# A minibinder against a bacterial tautomerase

The target was a bacterial tautomerase: MAHEPELAGGQTMPYVNIKITREGATAQQKAELIKGVTELLVRVLDKTPATTFVVIDEVATEDWGVAGVPVKEFRQGIQQQSH

The starting binder was: MIEINITDDNVEITLALFDDGTAVVISQRNRRPGRYRTVNVTFRIRRDGTDTTYRVRLRVPVPD

The two are predicted to dock like this:
Amino acid sequence: MAHEPELAGGQTMPYVNIKITREGATAQQKAELIKGVTELLVRVLDKTPATTFVVIDEVATEDWGVAGVPVKEFRQGIQQQSH
Amino acid sequence: MIEINITDDNVEITLALFDDGTAVVISQRNRRPGRYRTVNVTFRIRRDGTDTTYRVRLRVPVPD
């Protein structure tokens, strides 16, 4: 069941959320991410850049889990290889 | 580590980008019926003076 009508012309405003681990990303690196995903949506979803929303969230490494462990621990397991 | 969630009226796609250059579609919800096509996507992310190139196959709606 549709709950809201589309905008005039049938366009919606796409939304992109980017989560990155907090590891010192600069403002320029964040601007490059925003530009890059906006251009990606043009190429693959035919979206207009003027209507694309992008939000970046930085996440502390202890708040990011992979395979049941915090991401820093996960990285250590990859680098050290299994016994 | 990077997670990208893309939402529009046709599709919801979540990507995970790992530090070793691996990119994975971790989930996708197709919100409208219709045809989908596979596209190969490459993007480069520069962090701390290091470029990482990610390659991922996405399924995207075919335009009418």

Every structure and every change in binding described here was predicted, not measured.

## The paired strand and the binder's tail

The first mutant, p.Pro61Glu, replaced a proline resting against the target's Leu45. Against the target, this made for a far worse predicted binder. Glu61 found no lasting contact, probably because a charged group is a poor partner for leucine. The starting design remained the template, the best design so far and the basis for the next mutant.

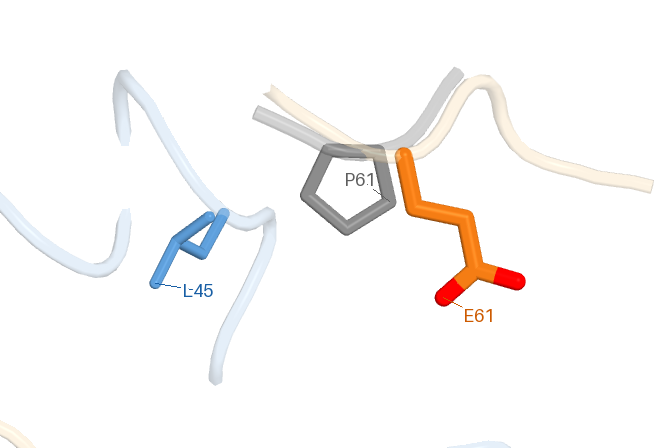
The p.Pro61Glu edit, with the old side chain in gray, the new one in orange and the target's Leu45 in blue. Only one of the repeated predictions is pictured each time, with dashes for its possible hydrogen bonds; some don't hold up in repeat predictions, and the text doesn't count them.

In p.Glu3Ile/p.Asp8Thr/p.Asp48Asn, binder Glu3 had formed a salt bridge with target Lys19 and touched Trp64, Asp8 had bridged to target Lys47 beside Pro14, and Asp48 had grazed target Glu23 and Gln29. With these edits in the binder, predicted affinity rose, and this became the template. The bridges went, but Ile3 kept the backbone hydrogen bond to Lys19 and the Trp64 contact, while Thr8 stayed against Pro14 and Lys47. Isoleucine may suit the tryptophan better, though no edit was isolated.

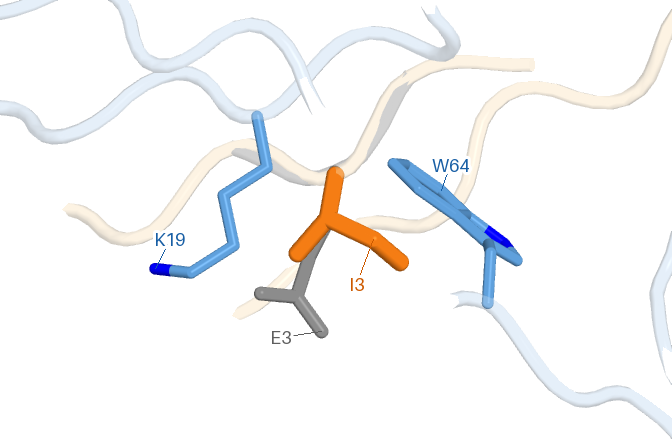
The p.Glu3Ile edit beside target Lys19 and Trp64.

Next came p.Met1Arg/p.Ile3Lys/p.Arg46Gln. Binder Met1 had hydrogen-bonded to target Thr21 and lain against Trp64 and Val66, Ile3 had shared Trp64, and Arg46 had brushed target Gln29 and Glu32. Here, modelled binding got much worse. The backbone bonds survived, but Arg1 lost Val66 and Lys3 lost Trp64, suggesting that this patch prefers nonpolar partners.

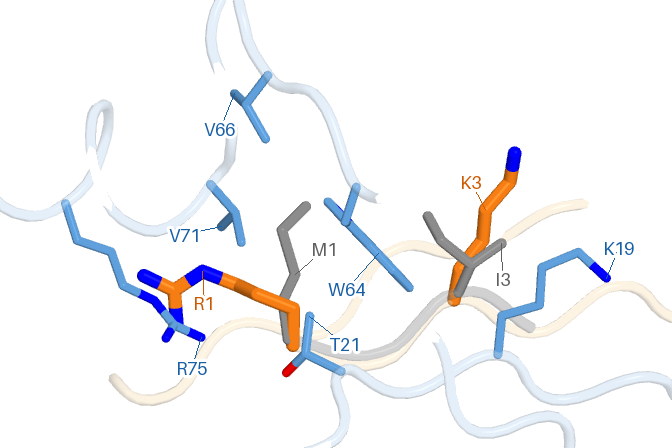
The p.Met1Arg/p.Ile3Lys edits with target Lys19, Thr21, Trp64 and Val66.

Before p.Ile2Leu/p.Asp9Glu/p.Pro61Lys, binder Ile2 touched target Ile20, Asp9 met target Thr12 and bridged to Lys47, and Pro61 only skimmed target Leu45. The combination made for a worse predicted binder. Leu2 additionally reached target Leu33 and Glu9 kept the aspartate's partners, while Lys61 had no stable contact. Losing the proline may have been costly again, but the edits could not be separated.

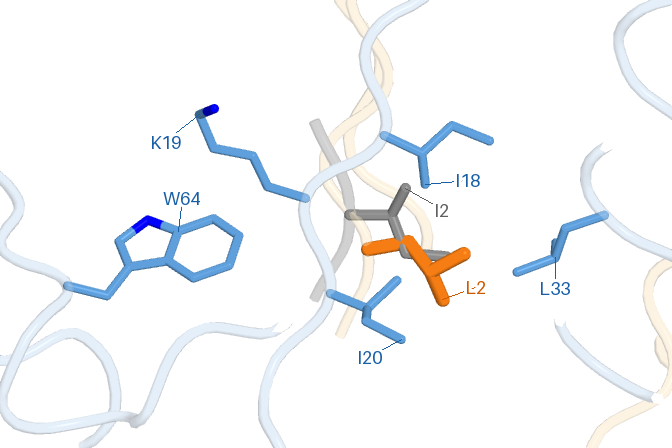
The p.Ile2Leu edit among target Ile18, Ile20 and Leu33.

The mutant p.Met1Arg/p.Asp19Thr changed the methionine on target Trp64 and Val66, and the aspartate paired with target Arg75. When these went in, computed affinity fell sharply. The binder could not be placed reliably on the target, so there were no contacts to explain the result.

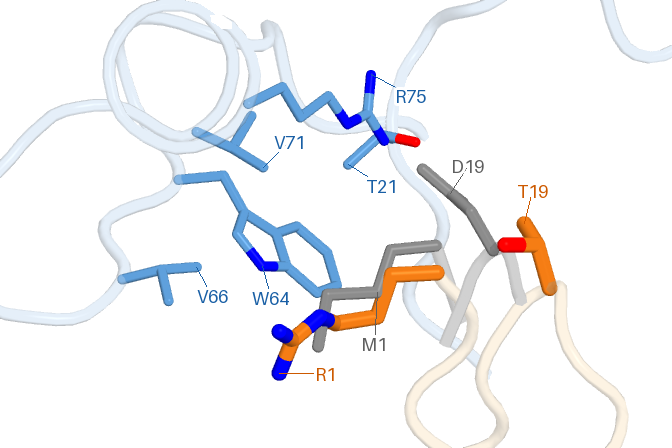
The p.Met1Arg/p.Asp19Thr edits with target Trp64, Val66 and Arg75.

With p.Val60Ala/p.Pro61Gly, the edits shrank a valine seated on target Leu45 and the proline at its fringe. Predicted binding got far worse. Ala60 only grazed target Val44 and Leu45, and Gly61 made no steady contact. Less nonpolar surface and a floppier tail were both plausible causes.

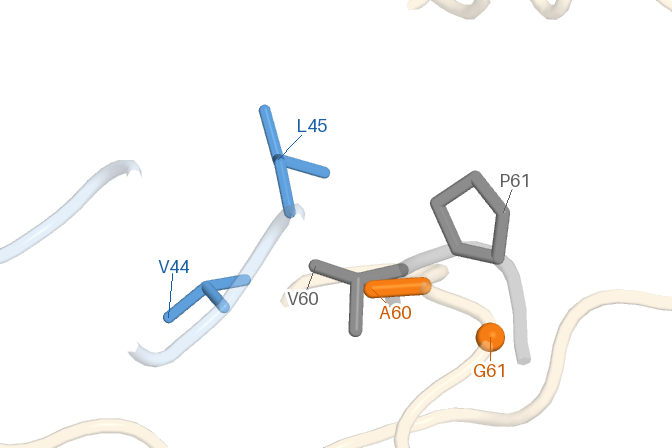
The p.Val60Ala/p.Pro61Gly edits beside target Val44 and Leu45.

The single edit p.Ile3Tyr replaced the isoleucine lying against target Trp64. It made for a worse binder in the prediction. Tyr3 still touched Trp64 and kept the backbone bond to target Lys19, so the contacts did not explain the loss. A compact, branched side chain may simply fit this strand better.

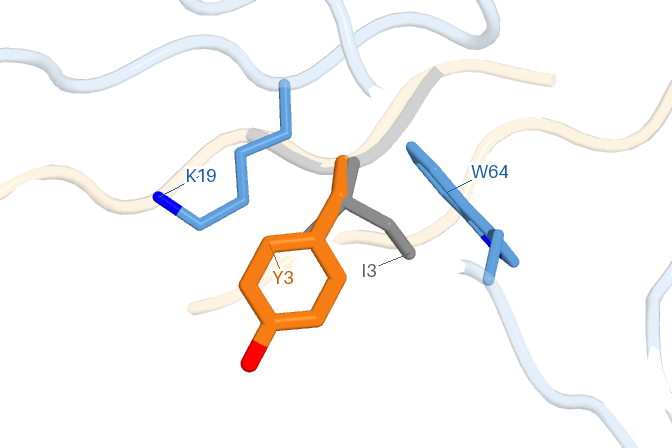
The p.Ile3Tyr edit beside target Lys19 and Trp64.

In p.Asp9Glu/p.Val60Glu, the aspartate had engaged target Thr12 and Lys47, and the valine target Leu45. Once both were glutamates, expected affinity dropped steeply. Glu9 lost those partners and approached the like charge of target Glu6, while Glu60 merely brushed target Val44. Binder Arg47 also lost its salt bridge to target Glu23. Repulsion and lost nonpolar contact could each have contributed.

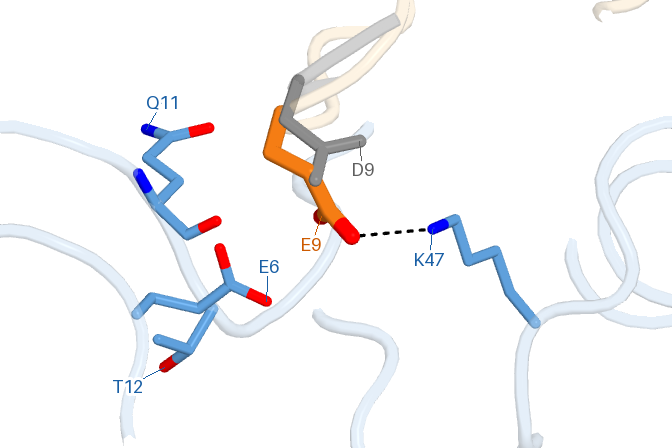
The p.Asp9Glu edit with target Glu6, Thr12 and Lys47.

## The flanking helices and the ends of the strand

The mutant p.Phe18His/p.Ile45Val/p.Arg46Tyr altered a phenylalanine grazing target Val66, an isoleucine against target Leu33 and an arginine near target Gln29 and Glu32. Modelled binding stayed about where it was, and the template was kept. His18 and binder Met1 came off Val66, and Val45 scarcely reached Leu33, while Tyr46 made a backbone hydrogen bond to Gln29. Small losses and gains may have cancelled.

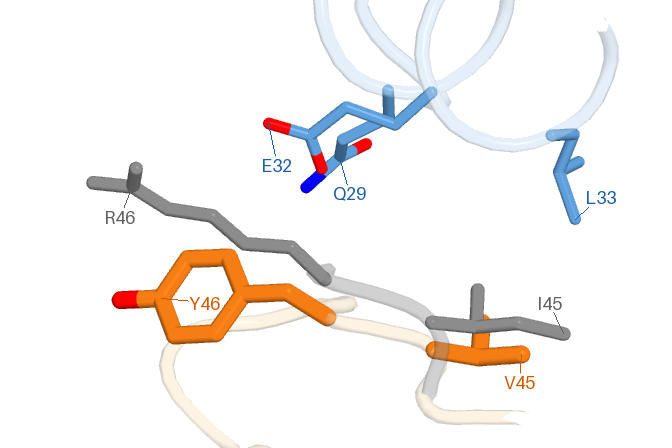
The p.Ile45Val/p.Arg46Tyr edits with target Gln29, Glu32 and Leu33.

For p.Met1Tyr/p.Asp19Tyr, the old side chains had met target Trp64 and Val66, and target Arg75, respectively. The pair made for a much poorer predicted binder. Tyr1 traded Val66 for target Val71 and Arg75, Tyr19 could not keep the salt bridge, and binder Arg47 moved from target Glu23 to Gln29. The new contacts apparently did not repay those lost.

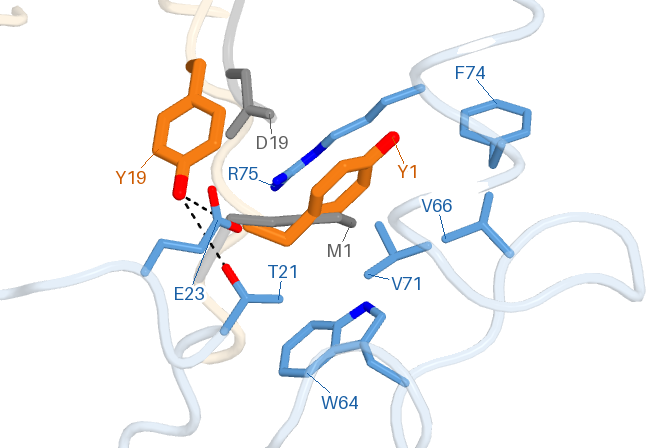
The p.Met1Tyr/p.Asp19Tyr edits with target Trp64, Val66, Val71 and Arg75.

In p.Thr7Arg/p.Asn10Asp, the threonine had paired its backbone with target Tyr15, and the asparagine had just reached target Lys47. With these in place, predicted affinity rose, and the mutant became the template. Arg7 kept the backbone bond and also lay against Tyr15, while Asp10 formed a salt bridge with Lys47. A long side chain beside an aromatic ring and an acid facing a lysine were both reasonable sources of the gain.

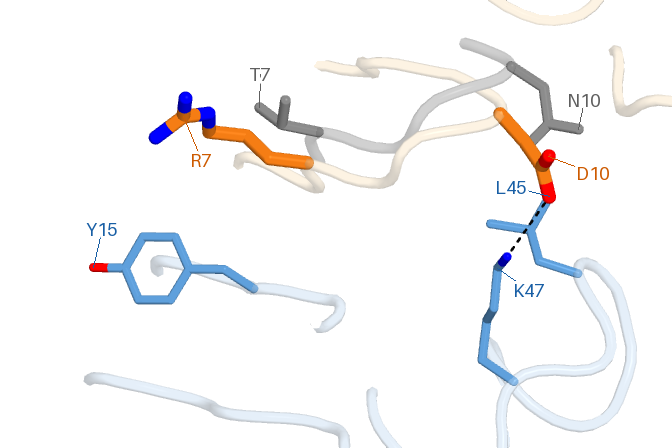
The p.Thr7Arg/p.Asn10Asp edits with target Tyr15, Leu45 and Lys47.

The edit p.Asn5Gln lengthened a residue whose backbone paired with target Asn17. Computed binding was essentially unmoved, and the template stood. Gln5 made the same bond, which presumably depended little on side-chain length.

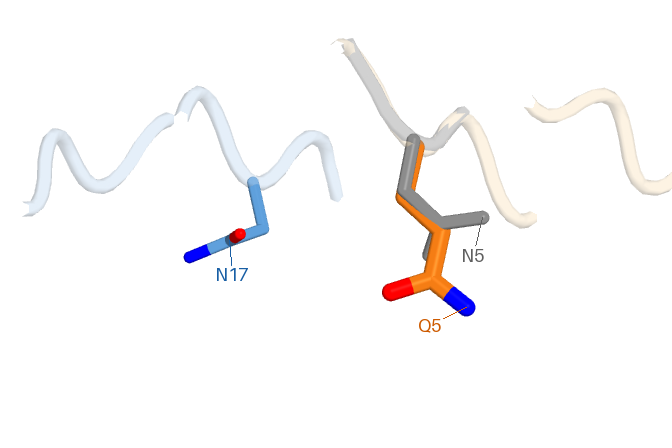
The p.Asn5Gln edit opposite target Asn17.

Then p.Val11Arg replaced a valine nestled against target Leu45. This made for a far worse predicted binder. Arg11 hardly reached Leu45, and nearby contacts shifted, with binder Asp10 losing target Lys47 and binder Val39 losing target Val44. A long, charged side chain probably could not settle into this nonpolar spot and disturbed its neighbours.

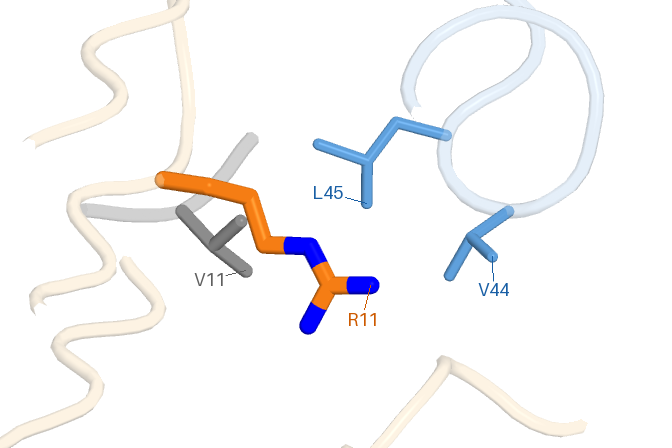
The p.Val11Arg edit beside target Val44 and Leu45.

## The binder's first and fourth strands

Before p.Ile3Glu/p.Arg31Asn/p.Arg47Leu, binder Ile3 touched target Trp64, Arg31 had no regular partner, and Arg47 bridged to target Glu23. With all three introduced, expected affinity held, and none was carried forward. Glu3 retained Trp64, Leu47 settled against target Ile20, Ala25 and Gln29, and binder Asn48 gained contacts with target Glu23 and Ala25. Other fourth-strand contacts were lost, so opposing effects may have balanced.

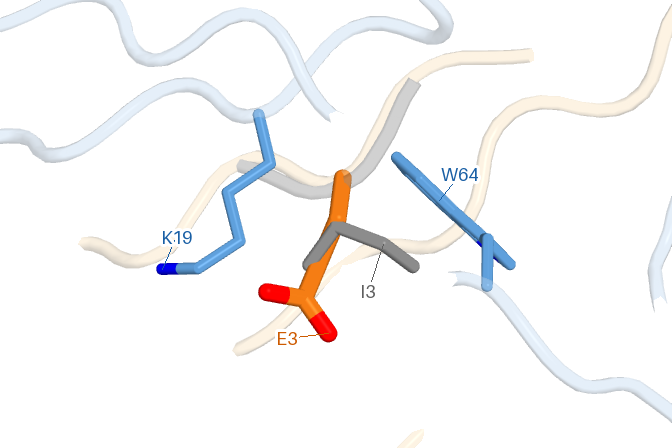
The p.Ile3Glu edit beside target Lys19 and Trp64.

The mutant p.Met1Arg/p.Ile4Val/p.Arg47Ala changed the methionine on target Trp64 and Val66, the isoleucine on target Ile18 and the arginine paired with target Glu23. In this case, predicted binding got much worse. Val4 kept Ile18, and Ala47 touched target Gln29 in place of the bridge. Arg1 lost Val66 and sat near the positive charge of target Arg75. Every mutant carrying Arg1 had fared badly, making it the likely culprit, although it was never tried alone.

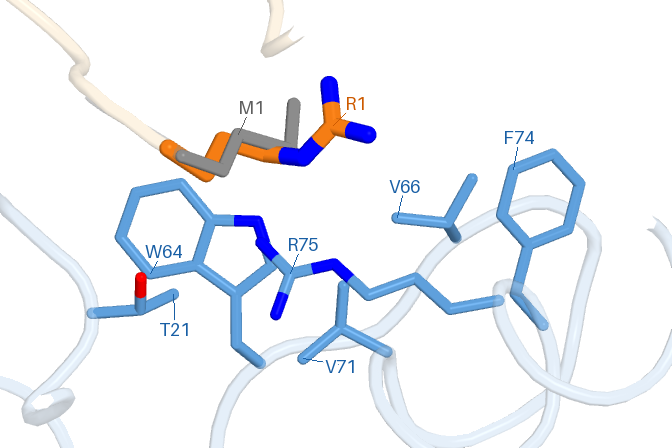
The p.Met1Arg edit with target Thr21, Trp64, Val66 and Arg75.

By itself, p.Arg47Leu replaced the arginine that bridged to target Glu23. It made for a better predicted binder and became the template. Leu47 lay against target Ile20 and Gln29, binder Asn48 picked up Glu23, and contacts along target Leu40 to Val44 rearranged. Covering nonpolar surface was probably worth more than the salt bridge. This also suggested that p.Ile3Glu or p.Arg31Asn had masked the benefit earlier.

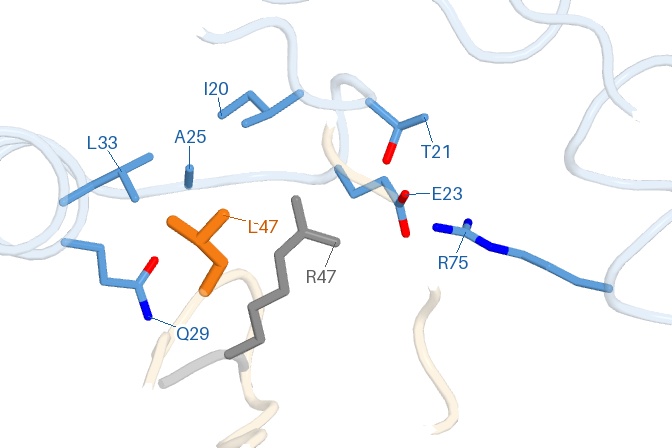
The p.Arg47Leu edit with target Ile20, Glu23, Ala25 and Gln29.

The edit p.Arg46Lys replaced an arginine that, in this template, formed a salt bridge with target Glu32. When the lysine went in, modelled affinity held, and the template stayed. Lys46 lost the bridge and only brushed target Gln29, so that charge pair probably contributed little.

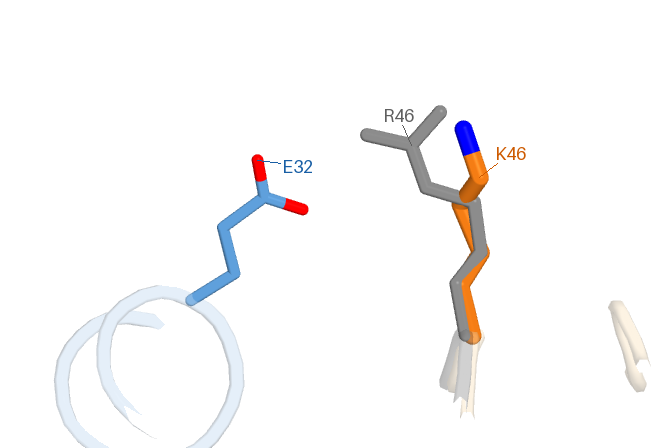
The p.Arg46Lys edit beside target Glu32.

With p.Phe43Val, a ring lightly touching target Leu40 and Arg43 became a smaller side chain. Predicted binding stayed much as it was, and the edit was not kept. Val43 had no steady contact, but binder Val41 shifted onto Leu40 and binder Val39 took up target Val44, perhaps compensating.

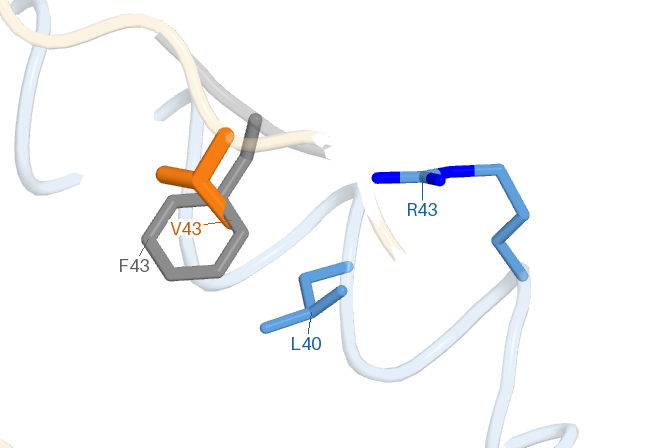
The p.Phe43Val edit beside target Leu40 and Arg43.

In p.Asn5Gln/p.Asn30Arg, binder Asn5 had paired its backbone with target Asn17, and Asn30 had no stable target contact. The edits made for an essentially unchanged predicted binder and were not adopted. Gln5 preserved the pairing and Arg30 found no partner, which likely explained the indifference.

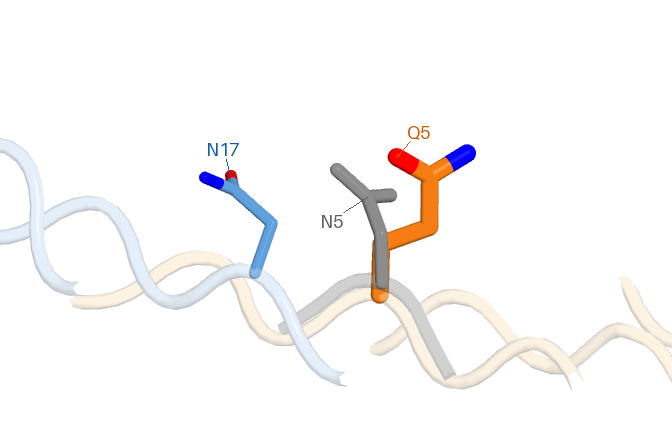
The p.Asn5Gln edit with target Asn17.

## The interface as a whole

The best design carried p.Glu3Ile/p.Thr7Arg/p.Asp8Thr/p.Asn10Asp/p.Arg47Leu/p.Asp48Asn. It was predicted to bind far better than the start, with a confidently modelled interface.

Its sequence was: MIIINIRTDDVEITLALFDDGTAVVISQRNRRPGRYRTVNVTFRIRLNGTDTTYRVRLRVPVPD

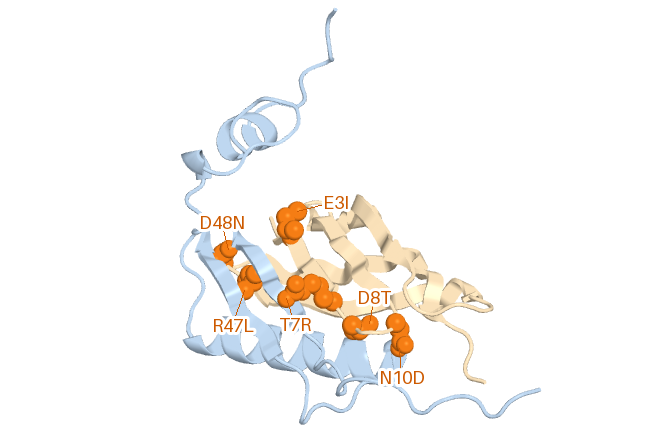
The final complex, with the target in pale blue, the binder in pale orange and side chains that differ from the start as orange spheres.

The predictions favored a binder strand whose residues 1, 3, 5 and 7 paired through the backbone with target Thr21, Lys19, Asn17 and Tyr15. Between them, binder Ile2, Ile4 and Ile6 covered target Ile20, Ile18 and Val16. Nonpolar, nonaromatic side chains did best around this core: binder Met1 and Ile3 at the target's Trp64 patch, Val11 and Val60 on target Leu45 with Pro61 alongside, and Leu47 against target Ile20.

The favored design also placed acids at binder positions 10 and 19, facing target Lys47 and Arg75, and an arginine at position 7, though none was tested alone. Not every salt bridge earned its place, since those to target Lys19, Glu23 and Glu32 could go without predicted harm. Binder positions 5, 30, 43 and 46 tolerated some change.

The predictions argued most directly against arginine at binder position 11, glutamate at 61 and tyrosine at 3. Combined edits also warned against replacing Met1 with arginine or tyrosine, removing the acid at 19, lengthening Asp9, and shrinking or charging Val60.